Engineer: A phenylalanine on a loop of the endoribonuclease YoeB, from Ligilactobacillus, sits in the middle of the site this nanobody covers.

The target sequence: MKLNVTFTTNAWNQMTEVIRTDKRMAKQVIKLIDDTVRNPFSGLGKPEPLKMELQGFWSKRVDKKNRMVYRVTSEAIEIIAIKGHYE

The starting nanobody: QVQLQESGGGLVQAGGSLRLSCVASGRTFGLDNVVWFRQAPGKERKFVAAIIETRIWYAESVKGRFTISRDNAKNTVHLQMNSLKPEDTAVYYCHSWDLALNKAYWGKGTQVTVSS

Computed backbone of the complex, before any changes:
């Protein structure tokens, strides 16, 4: 059974903004999410576990400036951000 | 004070088997979320297998040969590795996290060497 995809309010607001203003980035984010449902710990975007205050979360690269930050549960990929860059 | 420790590595001939263990110690800490990675010399760390509560994933390169499982009574996650190949040679690390505490942990690694 495939994992559900959930967005936090922050991530959803970012996604709706990107859909309106940057079609290329929107397509890249959708492609990345589709891959992450199948490959939460591998695949596109060079997934990495995050450190410090985001321990337990993961990131995949959307582009040079932006990362998708998410966590994995037995039920879902929860997306908390698609813009910005955390180290 | 949670610590992860891997064990069960060693030298084995191609075609052989090894069983790795990842054990959590310290206060109360469950191994609900465990990912195994491996790293060969000079290469990036690579995903091997994961168990998230009841859900399991495998890297394509190990699917059908490796099996991940959890023993809650012993607070241990196992990686059973069958039909080992020289390309499985690496240091194997377990990684775990607790989302309630916003903390993640790594073990120190266990060496697996598969001779041809």
């Amino acid at each position: 059974m495939k994992l559900n995809v959930t967005f936090t309010t922050n991530a959803w607001n970012q996604m709706t903004e990107v859909i309106r203003t940057d079609k290329r980035m929107a397509k890249q984010v959708i492609k990345l999410i589709d891959d992450t449902v199948r490959n939460p710990f591998s695949g596109l975007g060079k997934p990495e576990p995050l450190k410090m205050e985001l321990q337990g979360f993961w990131s995949k690269r959307v582009d040079k400036k932006n990362r998708m930050v998410y966590r994995v549960t037995s039920e879902a990929i929860e997306i908390i951000a698609i813009k910005g860059h955390y180290e | 004070q949670v610590q992860l420790q891997e064990s069960g590595g060693g030298l084995v001939q191609a075609g052989g088997s090894l069983r790795l263990s990842c054990v959590a110690s310290g206060r109360t800490f469950g191994l609900d979320n465990v990912v195994w990675f491996r790293q060969a010399p000079g290469k990036e760390r690579k995903f091997v297998a994961a168990i998230i509560e009841t859900r399991i994933w495998y890297a394509e390169s190990v699917k059908g040969r490796f099996t991940i499982s959890r023993d809650n009574a012993k607070n241990t996650v196992h990686l059973q590795m069958n039909s080992l190949k020289p390309e499985d040679t690496a240091v194997y690390y377990c990684h775990s996290w607790d989302l309630a505490l916003n903390k993640a942990y790594w073990g120190k690694g266990t060496q697996v060497t598969v001779s041809s």

How do they meet?

Analyst: Every structure and binding outcome here is a computational prediction, with nothing measured. Numbering is sequential along each chain, not an antibody scheme. That phenylalanine, target Phe41, is surrounded by binder Val35, Phe47, Ala50, Ile52, Trp57 and Trp97. Target Trp58 lies against binder Val35, Phe37 and Trp97, while CDR2 reaches target Ser74.

Engineer: What does R55N+W57Y do in CDR2?

Analyst: It is predicted to be tolerated, with no real gain, so the starting design remains the parent, the best so far. Asn55 keeps the hydrogen bond to the backbone of target Ser74 but rests against Met1 instead of Leu3 and Ser74. Tyr57 still covers target Pro40 and Phe41, though it too leaves Leu3.

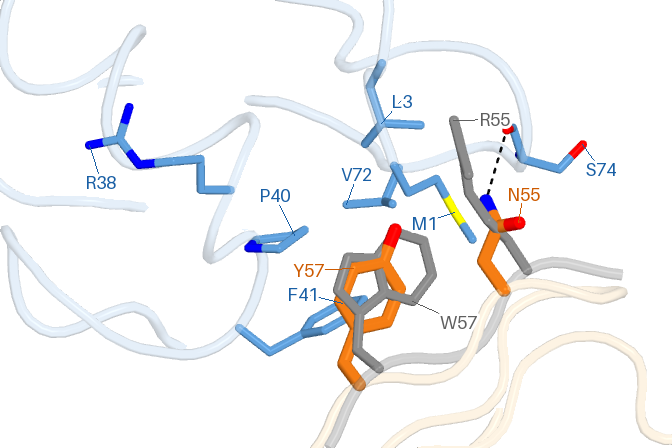
R55N+W57Y near target Met1, Leu3, Pro40, Phe41 and Ser74, with old side chains gray, new ones orange and target residues blue. These views use one predicted model apiece and draw its polar contacts as dashes; the description keeps to bonds found in a majority of the models.

Engineer: And I52D+R55F?

Analyst: Predicted binding is far weaker, with no reliable pose. In the parent, Ile52 touches target Phe41 and Thr73, and Arg55 lies along target Leu3 and Ser74. Burying a carboxylate beside a nonpolar ring is plausibly costly, but either substitution could be responsible.

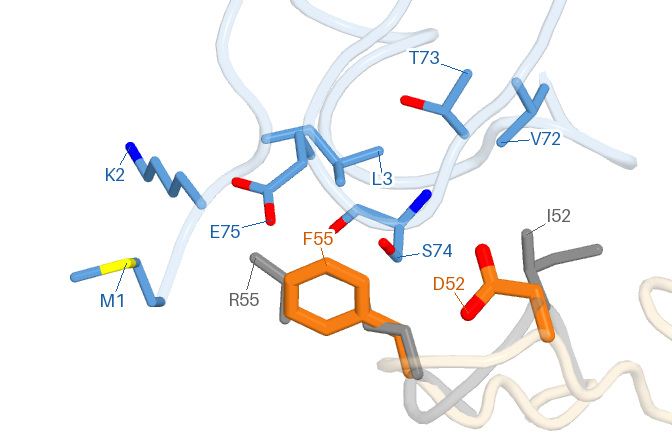
I52D+R55F laid onto the parent's pose, near target Leu3, Thr73 and Ser74.

Engineer: What about A50E, also in CDR2?

Analyst: It is predicted to be very damaging, and the nanobody cannot be placed with confidence. The methyl of Ala50 sits against target Phe41. Glutamate probably finds neither room there nor a partner for its charge.

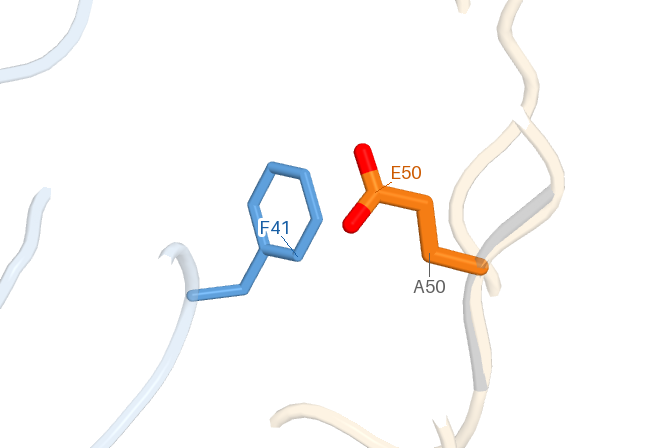
A50E laid onto the parent's pose, beside target Phe41.

Engineer: How does W57Y fare alone?

Analyst: This candidate is predicted to bind worse. The smaller ring keeps target Pro40 and Phe41 but loses Leu3. Elsewhere, binder Ile52 leaves target Thr73, binder Leu99 leaves target Gly56, and binder Asn102 loses its hydrogen bond to the backbone of target Glu53. Since R55N+W57Y is tolerated, Asn55 may compensate, though the contacts don't show how.

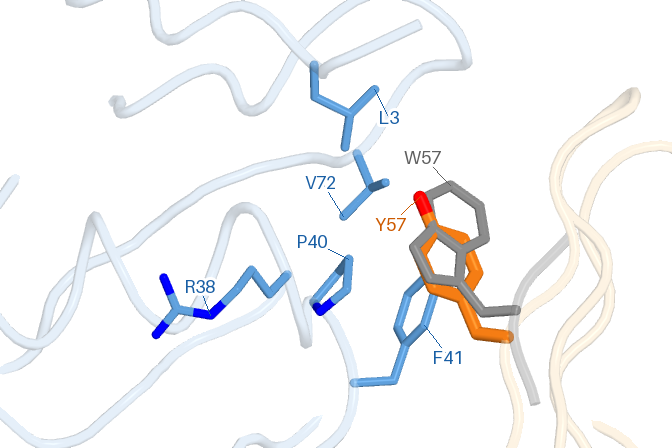
W57Y beside target Leu3, Pro40 and Phe41.

Engineer: What happens with V35T+W97Y, in CDR1 and CDR3?

Analyst: Predicted binding is much weaker, and no dependable pose emerges. Both parent residues touch target Phe41 and Trp58. Adding a hydroxyl at 35 and shrinking the ring at 97 may spoil that nonpolar fit, but their effects can't be separated.

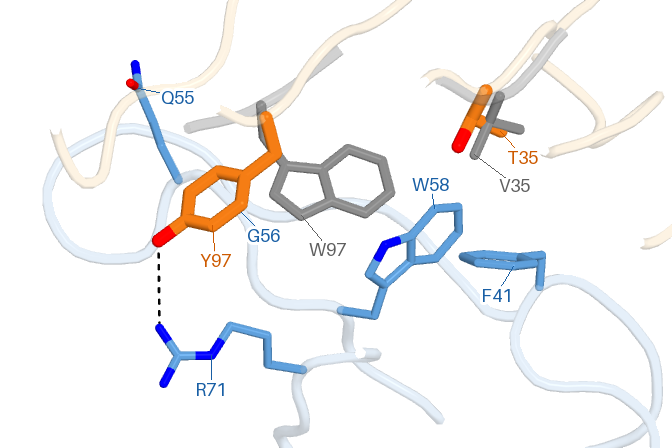
V35T+W97Y near target Phe41, Gly56 and Trp58.

Engineer: And I52F+N102H?

Analyst: The pair is predicted to be damaging. Phe52 touches target Val72 and Thr73 but no longer Phe41, perhaps because it is too bulky to fit there. In CDR3, His102 only grazes target Gln55 and lacks the asparagine's hydrogen bond. Binder Trp57 gains a bond to the backbone of target Arg38, but CDR2 loses contacts with target Leu3 and Ser74.

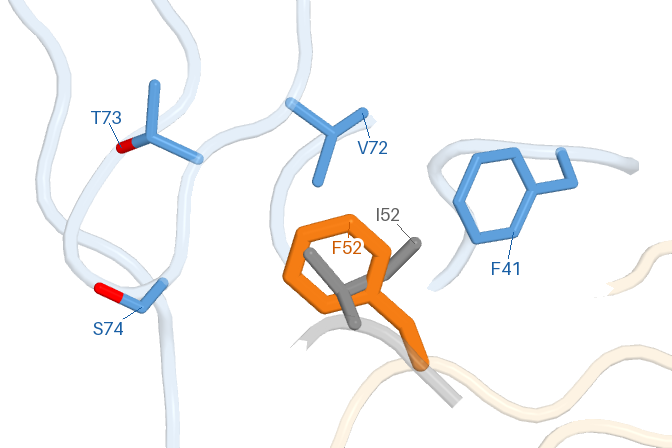
I52F among target Phe41, Val72, Thr73 and Ser74.

Engineer: What of R55D+A104V?

Analyst: It is predicted to bind far worse, without a trustworthy pose. Aspartate reverses the charge and shortens the side chain lying along target Leu3. Binder Ala104 touches target Gln55 and hydrogen-bonds to it through its own backbone, an approach that branched valine might obstruct. Either could explain the loss.

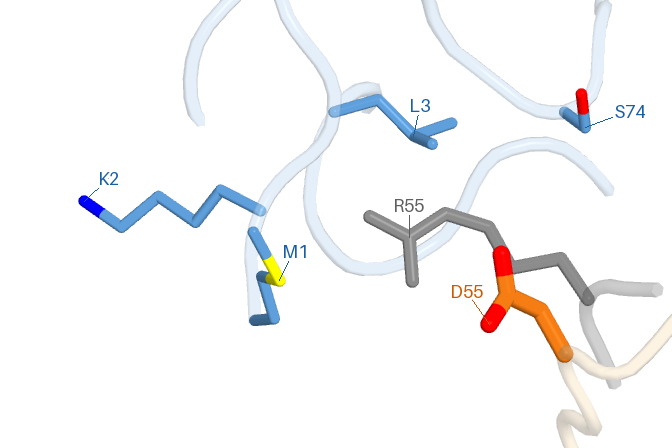
R55D near target Met1, Lys2, Leu3 and Ser74.

Engineer: How about I56T+W97E?

Analyst: Predicted binding is stronger, and this candidate becomes the parent. Trp97 lies against target Phe41, Gly56 and Trp58; Glu97 keeps Gly56 and hydrogen-bonds to Trp58, whose indole NH suits a carboxylate. Binder Asn33 gains a bond to the backbone of target Val72, and binder Ile52 gains contact with target Val72 and Ser74, although binder Arg55, Trp57 and Leu99 lose some packing. Position 56 has no lasting contact with either side chain, so W97E is the likelier cause, but no candidate isolates it.

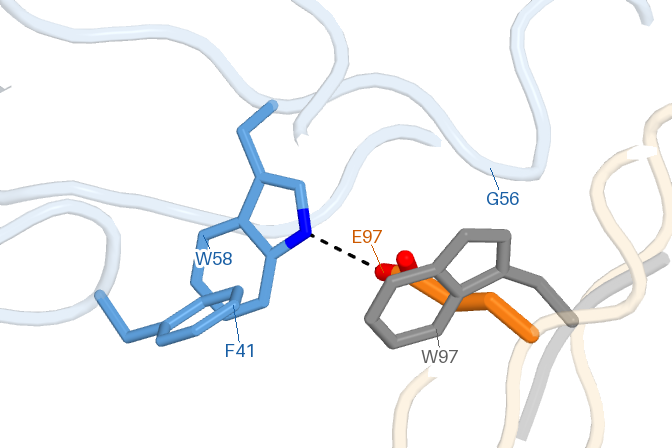
W97E beside target Phe41, Gly56 and Trp58.

Engineer: From that parent, what does N33L+H95R do?

Analyst: It is predicted to be severely damaging, leaving the pose uncertain. Leucine lacks the amide with which Asn33 can bond to target Val72. Binder His95 only brushes target Pro49, and a long, charged arginine may fit poorly there. The blame can't be divided.

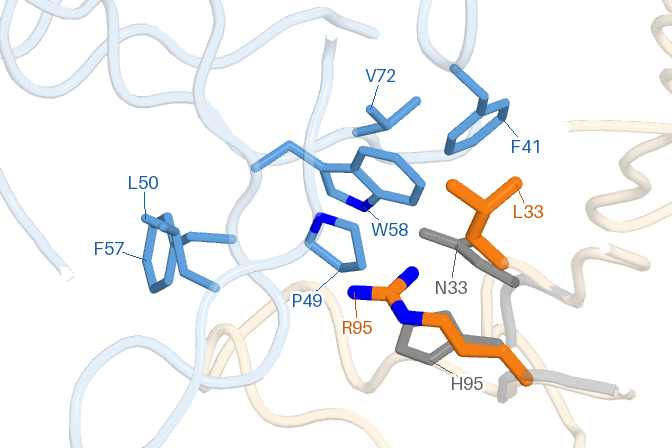
N33L+H95R laid onto the parent's pose, near target Phe41, Pro49, Trp58 and Val72.

Engineer: And I52T?

Analyst: This one is predicted to bind better and is carried forward. Ile52 spreads over target Phe41, Val72, Thr73 and Ser74, whereas Thr52 touches only Phe41. Binder Asn33 now meets that ring too, and binder Thr54 and Arg55 bond to the target backbone at Ser74 and Lys2, respectively. Binder Glu53 lets go of target Ser74, and binder Phe37 of target Pro49. A smaller, uncharged, still branched side chain seems to let CDR2 settle against the target's main chain.

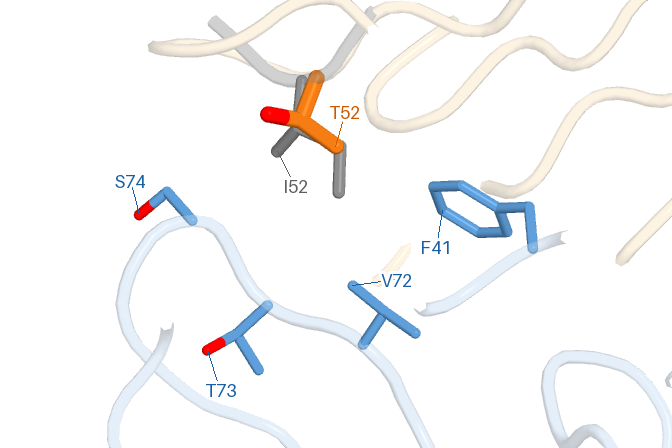
I52T among target Phe41, Val72, Thr73 and Ser74.

Engineer: What comes of E97L+A104K in CDR3?

Analyst: Predicted binding is far weaker, with no convincing placement. Leucine cannot accept the hydrogen bond from target Trp58, and lysine may crowd target Gln55, where alanine fits closely. Both could contribute.

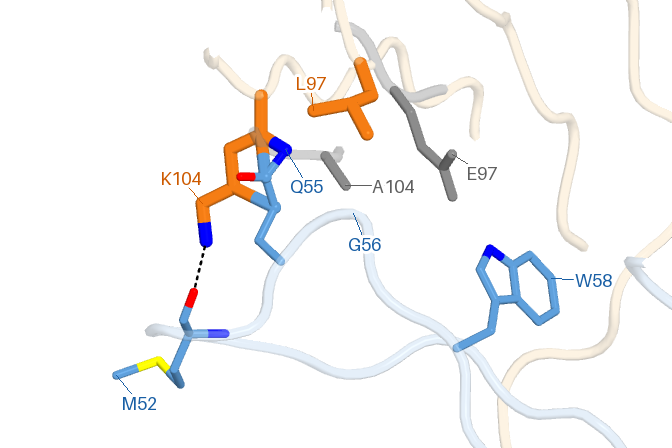
E97L+A104K near target Met52, Gln55, Gly56 and Trp58.

Engineer: And N33I+T54E?

Analyst: That candidate is predicted to bind much worse, and its pose is unresolved. Binder Asn33 and Thr54 bond to the target backbone at Val72 and Ser74. Isoleucine has no polar group, and glutamate is longer than threonine and charged, so both bonds are plausibly at risk.

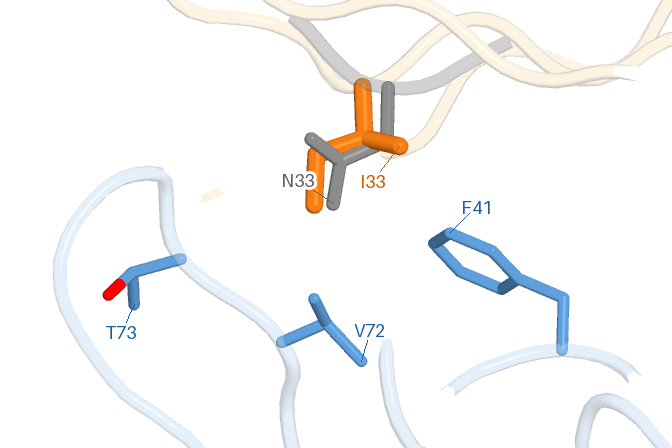
N33I beside target Phe41, Val72 and Thr73.

Engineer: How does H95I+N102Y compare?

Analyst: It is predicted to be strongly damaging. Ile95 scarcely reaches target Pro49, on which histidine rests in this parent. Tyr102 lies against target Phe57 and Arg71 but gives up the hydrogen bond Asn102 now makes to Arg71. Packing is gained and lost elsewhere, and binder Arg55 loses its bond to target Lys2. The new packing apparently doesn't repay these losses.

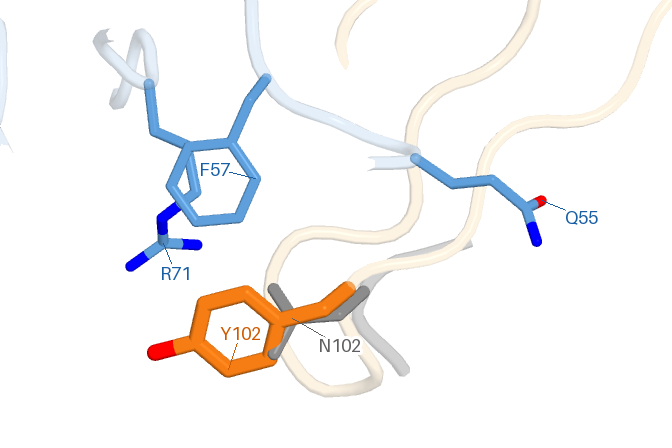
N102Y near target Gln55, Phe57 and Arg71.

Engineer: What about T28S+L101A?

Analyst: Predicted binding is essentially unchanged, and the parent stays. Neither position, in CDR1 or CDR3, holds a consistent target contact before or after, which probably explains the tolerance despite some shifting contacts elsewhere.

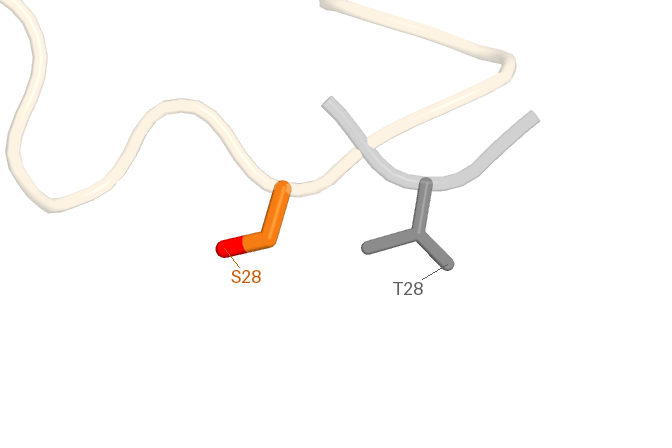
T28S with the parent laid onto the new pose and no target residue close enough to draw.

Engineer: And V35K+E53L?

Analyst: It is predicted to bind far worse, with no credible pose. Binder Glu53 only skims target Ser74, whereas binder Val35 nestles against target Phe41 and Trp58. A lysine charge among those rings is the likelier problem, though it isn't tested alone.

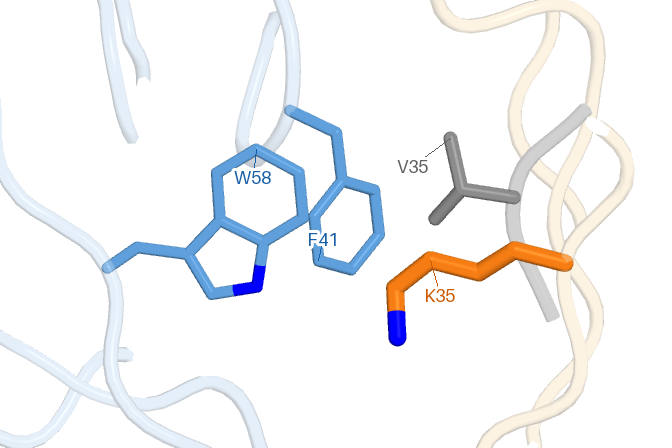
V35K beside target Phe41 and Trp58.

Engineer: What does N33S+T52L give?

Analyst: Much weaker predicted binding. Ser33 still touches target Phe41 but misses the Val72 backbone, presumably being too short. Leu52 leaves target Phe41 for Thr73 and Ser74. Binder Glu53 regains target Ser74, while binder Thr54 and Arg55 lose their bonds to the target backbone, largely undoing the rearrangement seen with I52T.

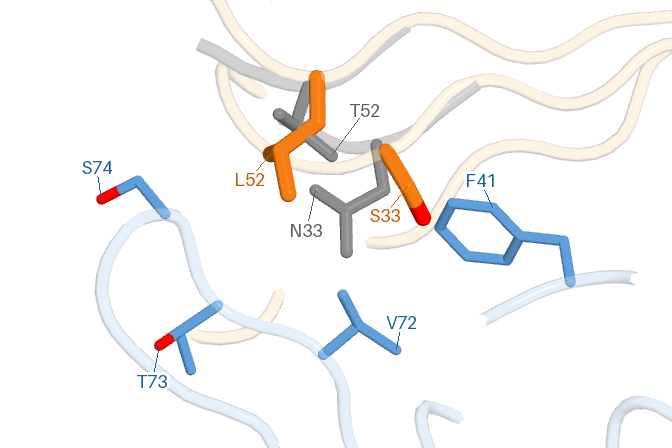
N33S+T52L among target Phe41, Val72, Thr73 and Ser74.

Engineer: Which design comes out best overall?

Analyst: The one carrying I52T+I56T+W97E, which is predicted to bind far better than the start and has a confidently modelled interface.

Its sequence: QVQLQESGGGLVQAGGSLRLSCVASGRTFGLDNVVWFRQAPGKERKFVAAITETRTWYAESVKGRFTISRDNAKNTVHLQMNSLKPEDTAVYYCHSEDLALNKAYWGKGTQVTVSS

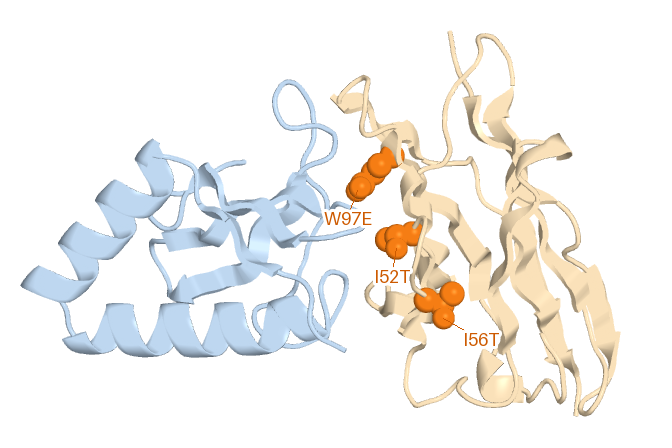
The whole final complex, target pale blue and binder pale orange, with the side chains changed by I52T+I56T+W97E as orange spheres.

Engineer: So what does this target want from a binder?

Analyst: The predictions favor a snug, uncharged surround for target Phe41: small side chains at binder Val35, Ala50 and Thr52, and aromatic ones at Phe47 and Trp57. Target Trp58 takes packing from binder Val35 and Phe37 and a hydrogen bond with Glu97, while binder His95 and Trp106 cover target Pro49.

Around that core, they favor polar residues that reach the target's backbone: binder Asn33 to Val72, Thr54 to Ser74, and Arg55 to Met1 and Lys2. In CDR3, Asn102 bonds to target Arg71, and the backbone of small Ala104 to target Gln55.

The clearest things to avoid are glutamate at binder position 50 and tyrosine alone at 57. Paired substitutions also argue, less certainly, against charge at 35 or 52, bulk at 52 or 104, replacing His95, and removing the hydrogen-bonding groups at 33, 54, 97 or 102.